Designing a minibinder against a putative bacterial pterin-4-alpha-carbinolamine dehydratase

Target sequence: MQCNLASKECIPCKGDVPPLAEKELADLLENLGNSWEVAEGKKLTKEYKFGNFREALAFTNRVGELAESQGHHPEIHLAWGRVKLVIRTHKIDGLTESDFILAAKADQLPR

Starting binder, 79 residues: NYNDYEEYDRRFMRMLREVSSDFAKTFGAKKAKIDIDFKKDGRIRKADVTFYDKDGNEILRVHGDQDAREEEMSLIFPN

This is the structural model for those sequences.
């Protein structure tokens, strides 16, 4: 098995980092798996489902703590029984490896 | 039914407050601003709670949208 995305750390974007090449993006998305999708060619999205609002809120808080620890923050969309994450690198209006690393770490969080 | 609408507004505001309180603690917010958008009939459509640090920098915005089928809340971090 190749490198585990979840074991890496997010790296701050320092301006001129180019977006991932199409092949790199496809490889990272395949490695990530777990129903993540690329939207508009520049966002990673996934929806997590829960049995009630309280469970969804608890997961949202865990994502918030993770994001703070990594210095990389998703948009978090919370509704009754659902949490949708939207991850992107704002400085380049697109995706970097850190987006995929954060997604992989989010998948490791307790539900 | 008018009572049904009041319950939606109360639940929406409770959810918004609960999410905002949890995250204000986590990120050490010092100041909050609340902006509420109302429908023509007086019901809540959207609300934003914006949190700032001690220096006045925005650190988190919690956006709630009661329209559609769900009381969705969006947590948006500045870059």

The site on the target comprised a helical face (Phe53, Arg54, Leu57, Thr60, Asn61, Gly64, Glu65, Ala67, Glu68), strand residues Glu75 to Ala79 and Arg82, loop residues His73, Pro74 and Trp80, and His90 from another helical stretch. Every structure described here, and every gain, loss or lack of change in binding, was estimated by computation rather than measured. Each candidate was made from the best design at that point, called the working design, and compared with it. The starting binder could not be placed on the target with confidence.

Candidate 1. The replacement Ser21→Ala fell in the binder's first helix, where the serine had no contacts that could be reliably assigned. All told, the variant was predicted to bind about as well as the start. Its position on the target remained uncertain. Alanine generally favors a helix more than serine does, but that brought no evident benefit, and the starting binder remained the working design.

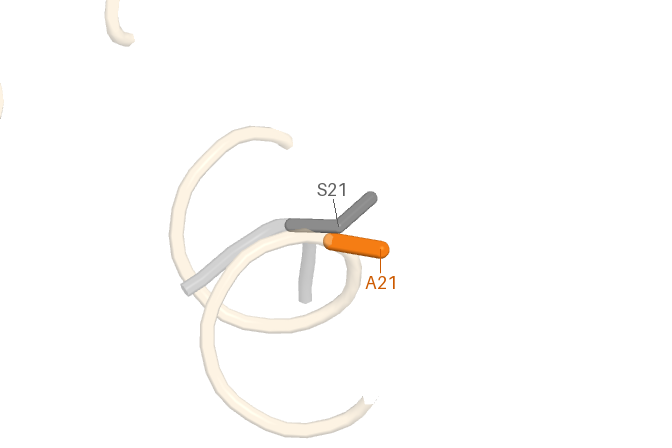
Ser21→Ala, with the old side chain in gray and the new one in orange; target residues, blue in these close-ups, were too distant to be drawn here. Here and below, any dashes link polar atoms that lie close in one sampled model; the text counts only contacts that most of the models share.

Candidate 2. Leu75→Ile changed the binder's fourth strand, again at a residue with no dependable contacts. Compared with the working design, it produced far tighter predicted binding and was carried forward. The binder now had a defined pose, with Ile75 hydrogen bonded backbone to backbone with target Ile76 and packed against it. Isoleucine branches at its beta carbon and favors extended strands, so it may have steadied the binder's strand for pairing with the target's.

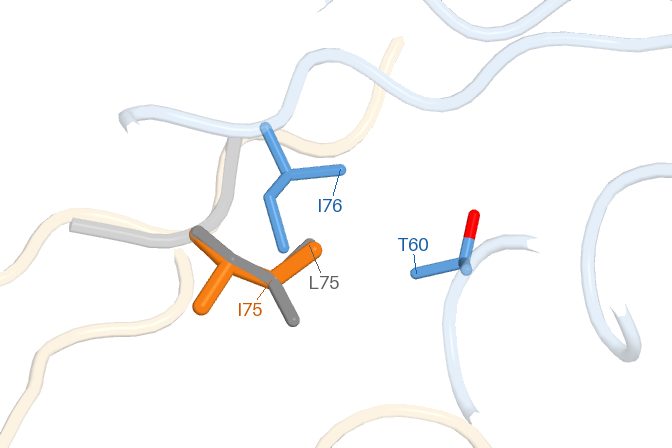
Leu75→Ile, shown with target Thr60 and Ile76.

Candidate 3. Glu72→Asp shortened a binder loop residue that had rested against target His77. Carrying this replacement, the binder was expected to attach less firmly, and it was set aside. Asp72 left His77 and only grazed target Leu78 and Ala79. The charge was unchanged, so the likely problem was the reach lost with one methylene group.

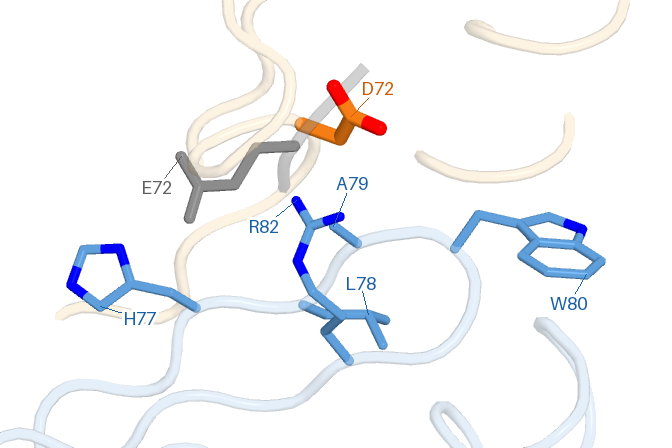
Glu72→Asp, shown with target His77, Leu78, Ala79, Trp80 and Arg82.

Candidate 4. Thr26→Ile altered the binder's first helix, where the threonine had touched target Glu65. Predicted binding after the replacement was far better, and this became the working design. Ile26 lay across target Asn61, Gly64, Glu65 and Glu68, and binder Phe23 gained contact with Asn61. Glycine leaves a hollow on a helix surface, and the larger nonpolar side chain probably covered it while resting on the carbon portions of the polar neighbors.

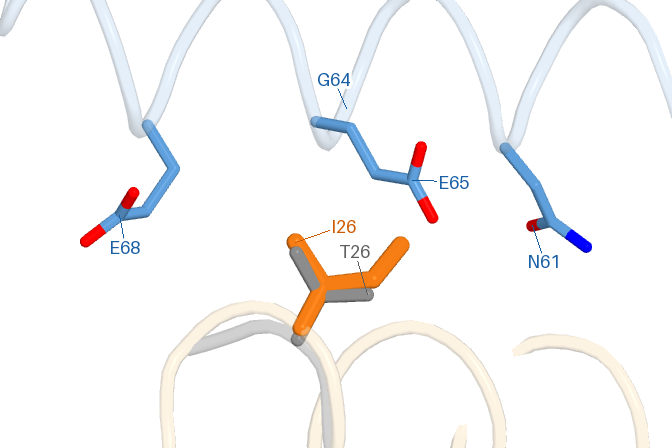
Thr26→Ile, shown with target Asn61, Gly64, Glu65 and Glu68.

Candidate 5. Ile75→Leu changed the binder strand residue that packed against target Ile76 and shared a backbone hydrogen bond with it. This variant was modelled as binding much more loosely, so isoleucine stayed. Leu75 kept both interactions and even reached target Thr60. Elsewhere, however, binder Glu18 lost target Leu57, binder Ile26 lost target Gly64, and binder Glu72 lost a hydrogen bond to target His77. The branching at position 75 seemingly influenced how the whole binder sat.

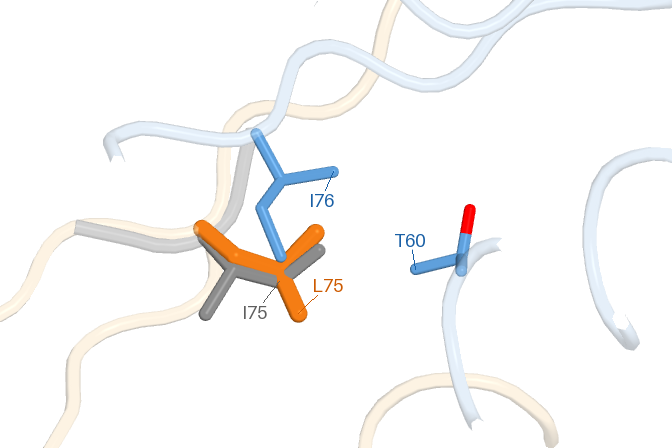
Ile75→Leu, shown with target Thr60 and Ile76.

Candidate 6. Met73→Asn fell in the same binder strand, at a residue whose backbone was hydrogen bonded to target Leu78. In the computation it appeared to compromise binding severely, and it was dropped. No reliable pose remained, so there were no new contacts to inspect. Asparagine has the same backbone groups but is short, polar and less suited to a strand, and it may have unsettled the pairing.

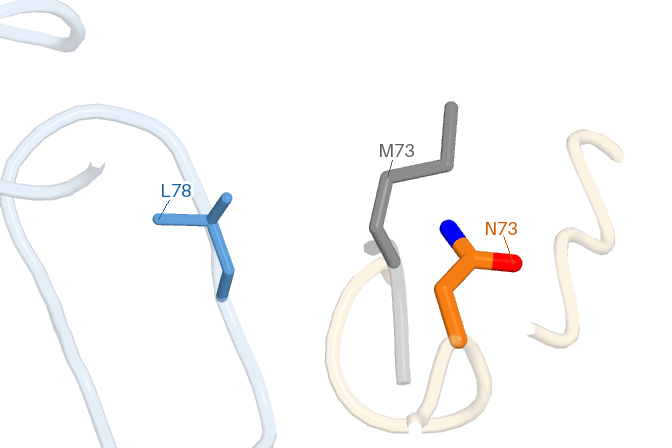
Met73→Asn, with the variant laid onto the earlier design's pose beside target Leu78.

Candidate 7. Phe27→Asn exchanged a ring in the binder's first helix that had lain against target Gly64, Glu68 and His73. Overall, the variant was predicted to bind more weakly, and phenylalanine was kept. Asn27 made a hydrogen bond to Glu68, but the ring's packing disappeared, as did the hydrogen bond from binder Glu72 to target His77. An exposed polar bond competes with water and was probably poor compensation for a broad nonpolar surface.

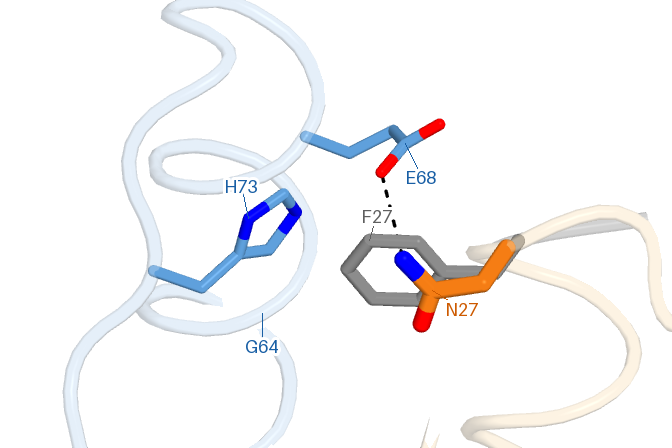
Phe27→Asn, shown with target Gly64, Glu68 and His73.

Candidate 8. Glu70→Asp shortened a binder loop residue that formed a salt bridge with target Arg82. Set against the working design, it gave tighter predicted binding and was adopted. Asp70 kept the salt bridge and added a backbone-to-backbone hydrogen bond with target Trp80. Binder Glu72 gave up its hydrogen bond to target His77 while gaining contact with Ala79 and its own salt bridge to Arg82, and binder Val19 reached target Leu78. The shorter acid plausibly drew the loop closer to the target.

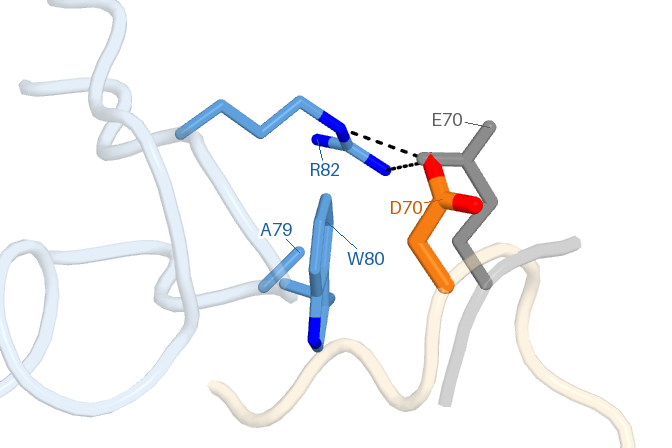
Glu70→Asp, shown with target Ala79, Trp80 and Arg82.

Candidate 9. Glu72→Asp was made in the new working design, where the glutamate lay against target His77 and Ala79 and paired with Arg82. With this replacement, the binder was expected to attach far less firmly, and it was discarded. Asp72 merely brushed target Leu78, Ala79 and Arg82. Binder Val19 also lost target Leu78, and binder Met73 lost its packing against target Phe53. The shortening that helped at position 70 hurt here, presumably because this acid had farther to reach.

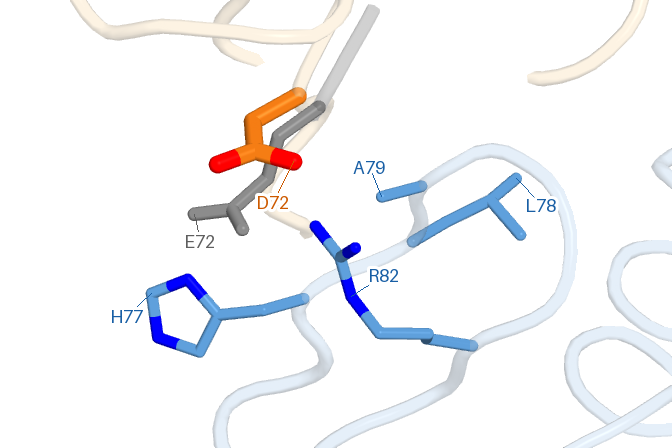
Glu72→Asp, shown with target His77, Leu78, Ala79 and Arg82.

Candidate 10. Asp22→Leu changed a residue in the binder's first helix that touched target Asn61 and hydrogen bonded to it. Predicted binding afterward was on par with that of the working design, which stayed as it was. Leu22 packed against target Leu57 instead, while binder Phe23 and Ile26 lost Asn61 and binder Val19 lost target Leu78. The new nonpolar contact may have roughly offset these losses.

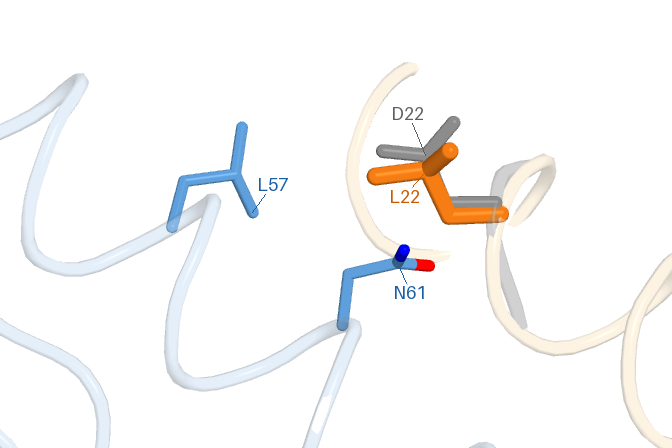
Asp22→Leu, shown with target Leu57 and Asn61.

Candidate 11. Ile76→Met altered the binder's fourth strand, where the isoleucine leaned on target Glu75. The variant was modelled as binding much like the working design and was not taken up. Met76 leaned on the same glutamate. Unlike its neighbor at 75, this binder position apparently did not depend on beta branching.

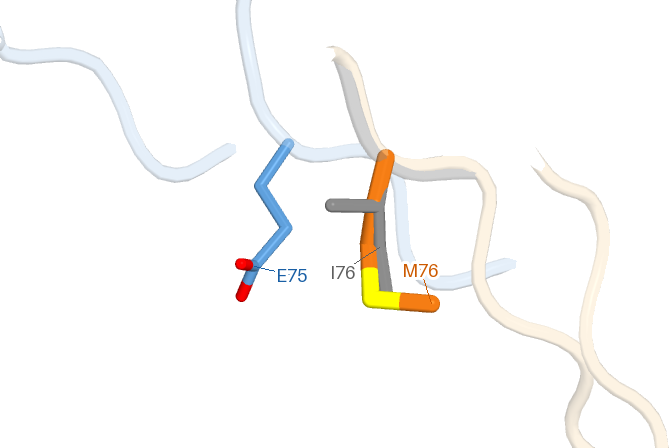
Binder Ile76→Met, shown with target Glu75.

Candidate 12. Glu18→Val changed a residue in the binder's first helix that formed a salt bridge with target Arg54 and packed against Leu57. By the computed estimate it appeared neutral, and the glutamate remained. Val18 only skimmed Leu57, the salt bridge was gone, and binder Val19 and Glu72 lost target Leu78 and Ala79, respectively. The contacts did not explain why this cost so little, although exposed salt bridges often contribute only modestly.

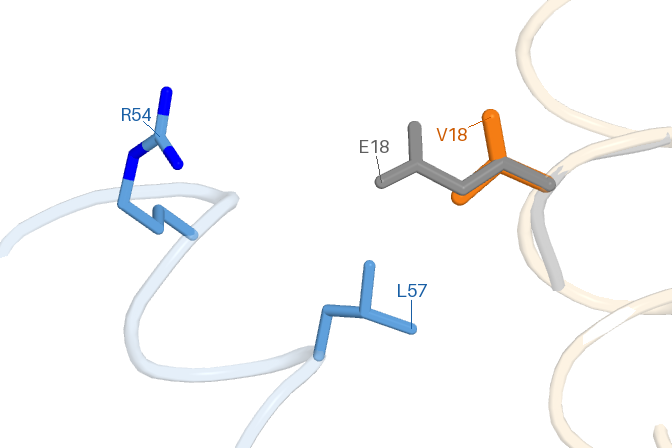
Glu18→Val, shown with target Arg54 and Leu57.

Candidate 13. Ile26→Thr changed the binder helix residue that spanned target Asn61, Gly64, Glu65 and Glu68. On balance, the variant was predicted to bind more weakly, so Ile26 was retained. Thr26 reached the two glutamates but neither Asn61 nor Gly64, and binder Phe23 also lost Asn61. Both side chains are beta-branched, which pointed to isoleucine's greater size and nonpolar surface as the useful features.

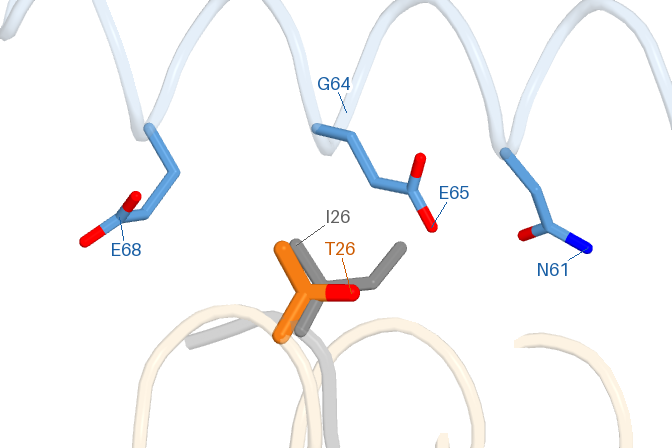
Ile26→Thr, shown with target Asn61, Gly64, Glu65 and Glu68.

Candidate 14. Phe23→Tyr added a hydroxyl to a ring in the binder's first helix that sat among target Thr60, Asn61, Gly64 and Ile76. Relative to the working design, it produced far looser predicted binding and was rejected. Tyr23 kept those neighbors and hydrogen bonded to the backbone of Thr60 and Gly64. Binder Glu72 regained its hydrogen bond to target His77, while binder Met73 lost target Phe53. The hydroxyl may have crowded a snug space, or cost more to strip of water than its bonds repaid.

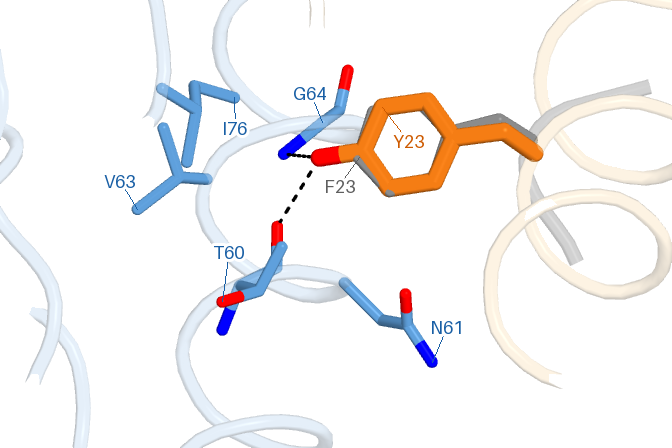
Phe23→Tyr, shown with target Thr60, Asn61, Val63, Gly64 and Ile76.

Candidate 15. Phe77→Tyr added a hydroxyl to a binder loop residue that rested on target His73. Bearing it, the binder was expected to hold the target much less firmly, and the working design stood. Tyr77 still touched His73, and binder Glu72 hydrogen bonded to target His77. However, binder Val19, Phe27 and Glu72 lost target Leu78, Gly64 and Ala79, respectively. The local contact offered no explanation, but the scattered losses suggested that the more polar ring had shifted the binder.

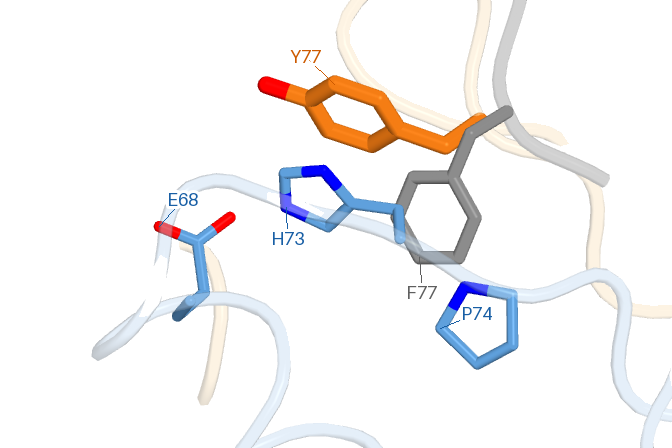
Phe77→Tyr, shown with target Glu68, His73 and Pro74.

Candidate 16. Glu72→Ala trimmed to a methyl group the binder loop residue that touched target His77 and Ala79 and paired with Arg82. Modelled binding was far worse than that of the working design, and the variant was abandoned. The binder took a different pose, with Ala72 against target Phe53. Together with the aspartate variants, this suggested that a full-length glutamate helped fix the binder's orientation.

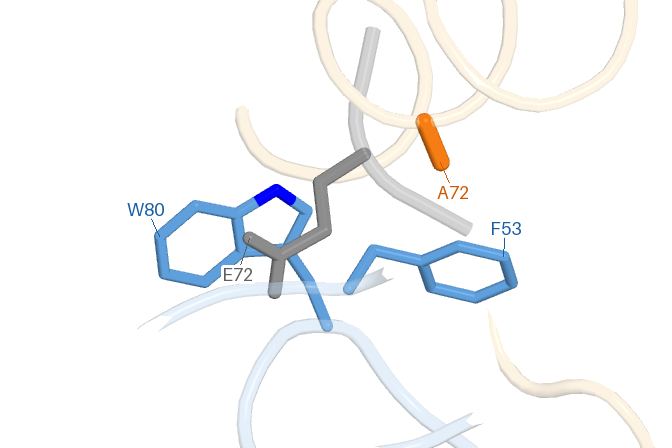
Glu72→Ala, with the old binder laid onto the new pose and target Phe53 and Trp80 drawn.

Candidate 17. Phe77→Asp put a small acid in place of the binder ring that rested on target His73. The prediction was for much looser binding, so Phe77 stayed. Asp77 touched His73 and hydrogen bonded to it, and binder Glu72 again bonded to target His77. Binder Glu18, Val19 and Phe27 meanwhile lost target Leu57, Leu78 and Gly64, respectively. Since tyrosine had also fared badly, a wholly nonpolar side chain here probably helped keep the binder's helix seated.

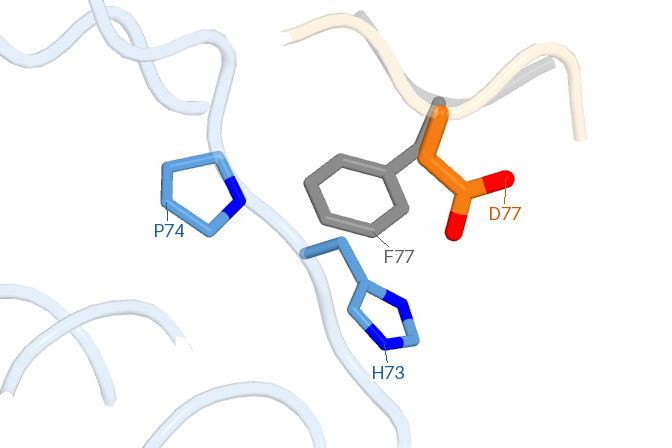
Phe77→Asp, shown with target His73 and Pro74.

Candidate 18. Arg69→Lys exchanged one basic residue for another in a binder loop, where the arginine's backbone was hydrogen bonded to target Arg82. In the computation the replacement appeared neutral, and it was not carried forward. Lys69 made only glancing contact with target Ala79 and Arg82. The lost hydrogen bond seemed to matter little, perhaps because binder Asp70 and Glu72 could still engage Arg82.

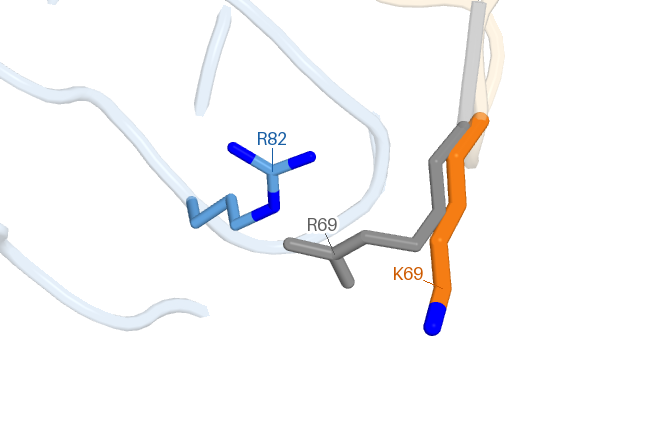
Arg69→Lys, shown with target Arg82.

The best design overall was candidate 8, which combined Leu75→Ile/Thr26→Ile/Glu70→Asp. It had a confidently modelled interface and was predicted to bind far better than the start.

Final binder: NYNDYEEYDRRFMRMLREVSSDFAKIFGAKKAKIDIDFKKDGRIRKADVTFYDKDGNEILRVHGDQDARDEEMSIIFPN

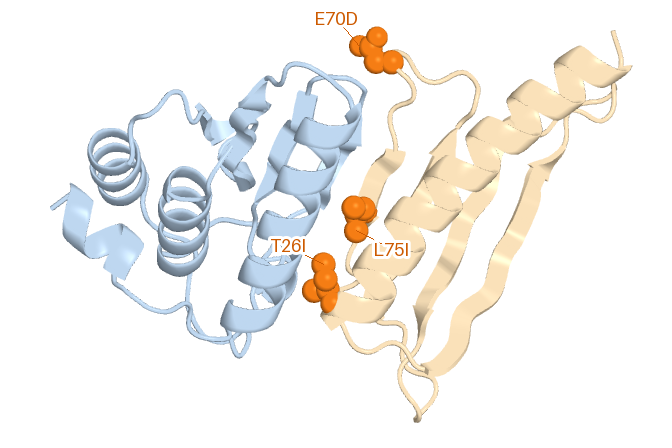
The whole final complex, with the target in pale blue, the binder in pale orange and the side chains that differ from the start as orange spheres.

For this target, the predictions favored a binder that paired a strand with target Ile76 to Leu78 and laid a helix across the surface around target Gly64. The binder's strand did best with beta-branched isoleucine at 75 and with methionine at 73, which also packed against target Phe53. Its helix needed substantial nonpolar side chains, namely Phe23, Ile26 and Phe27, with loop residue Phe77 resting on target His73. Near target Arg82, the predictions favored acids of particular lengths: aspartate at binder position 70 and glutamate at 72. Binder positions 18, 22, 69 and 76 each tolerated the one alternative tried.

The predictions argued against leucine at binder position 75, asparagine at 73, a shorter side chain at 72, and polar groups at 23, 26, 27 or 77. At 23, 27 and 77, even replacements that made new hydrogen bonds to the target lowered predicted binding, so the models favored keeping the nonpolar fit at those positions.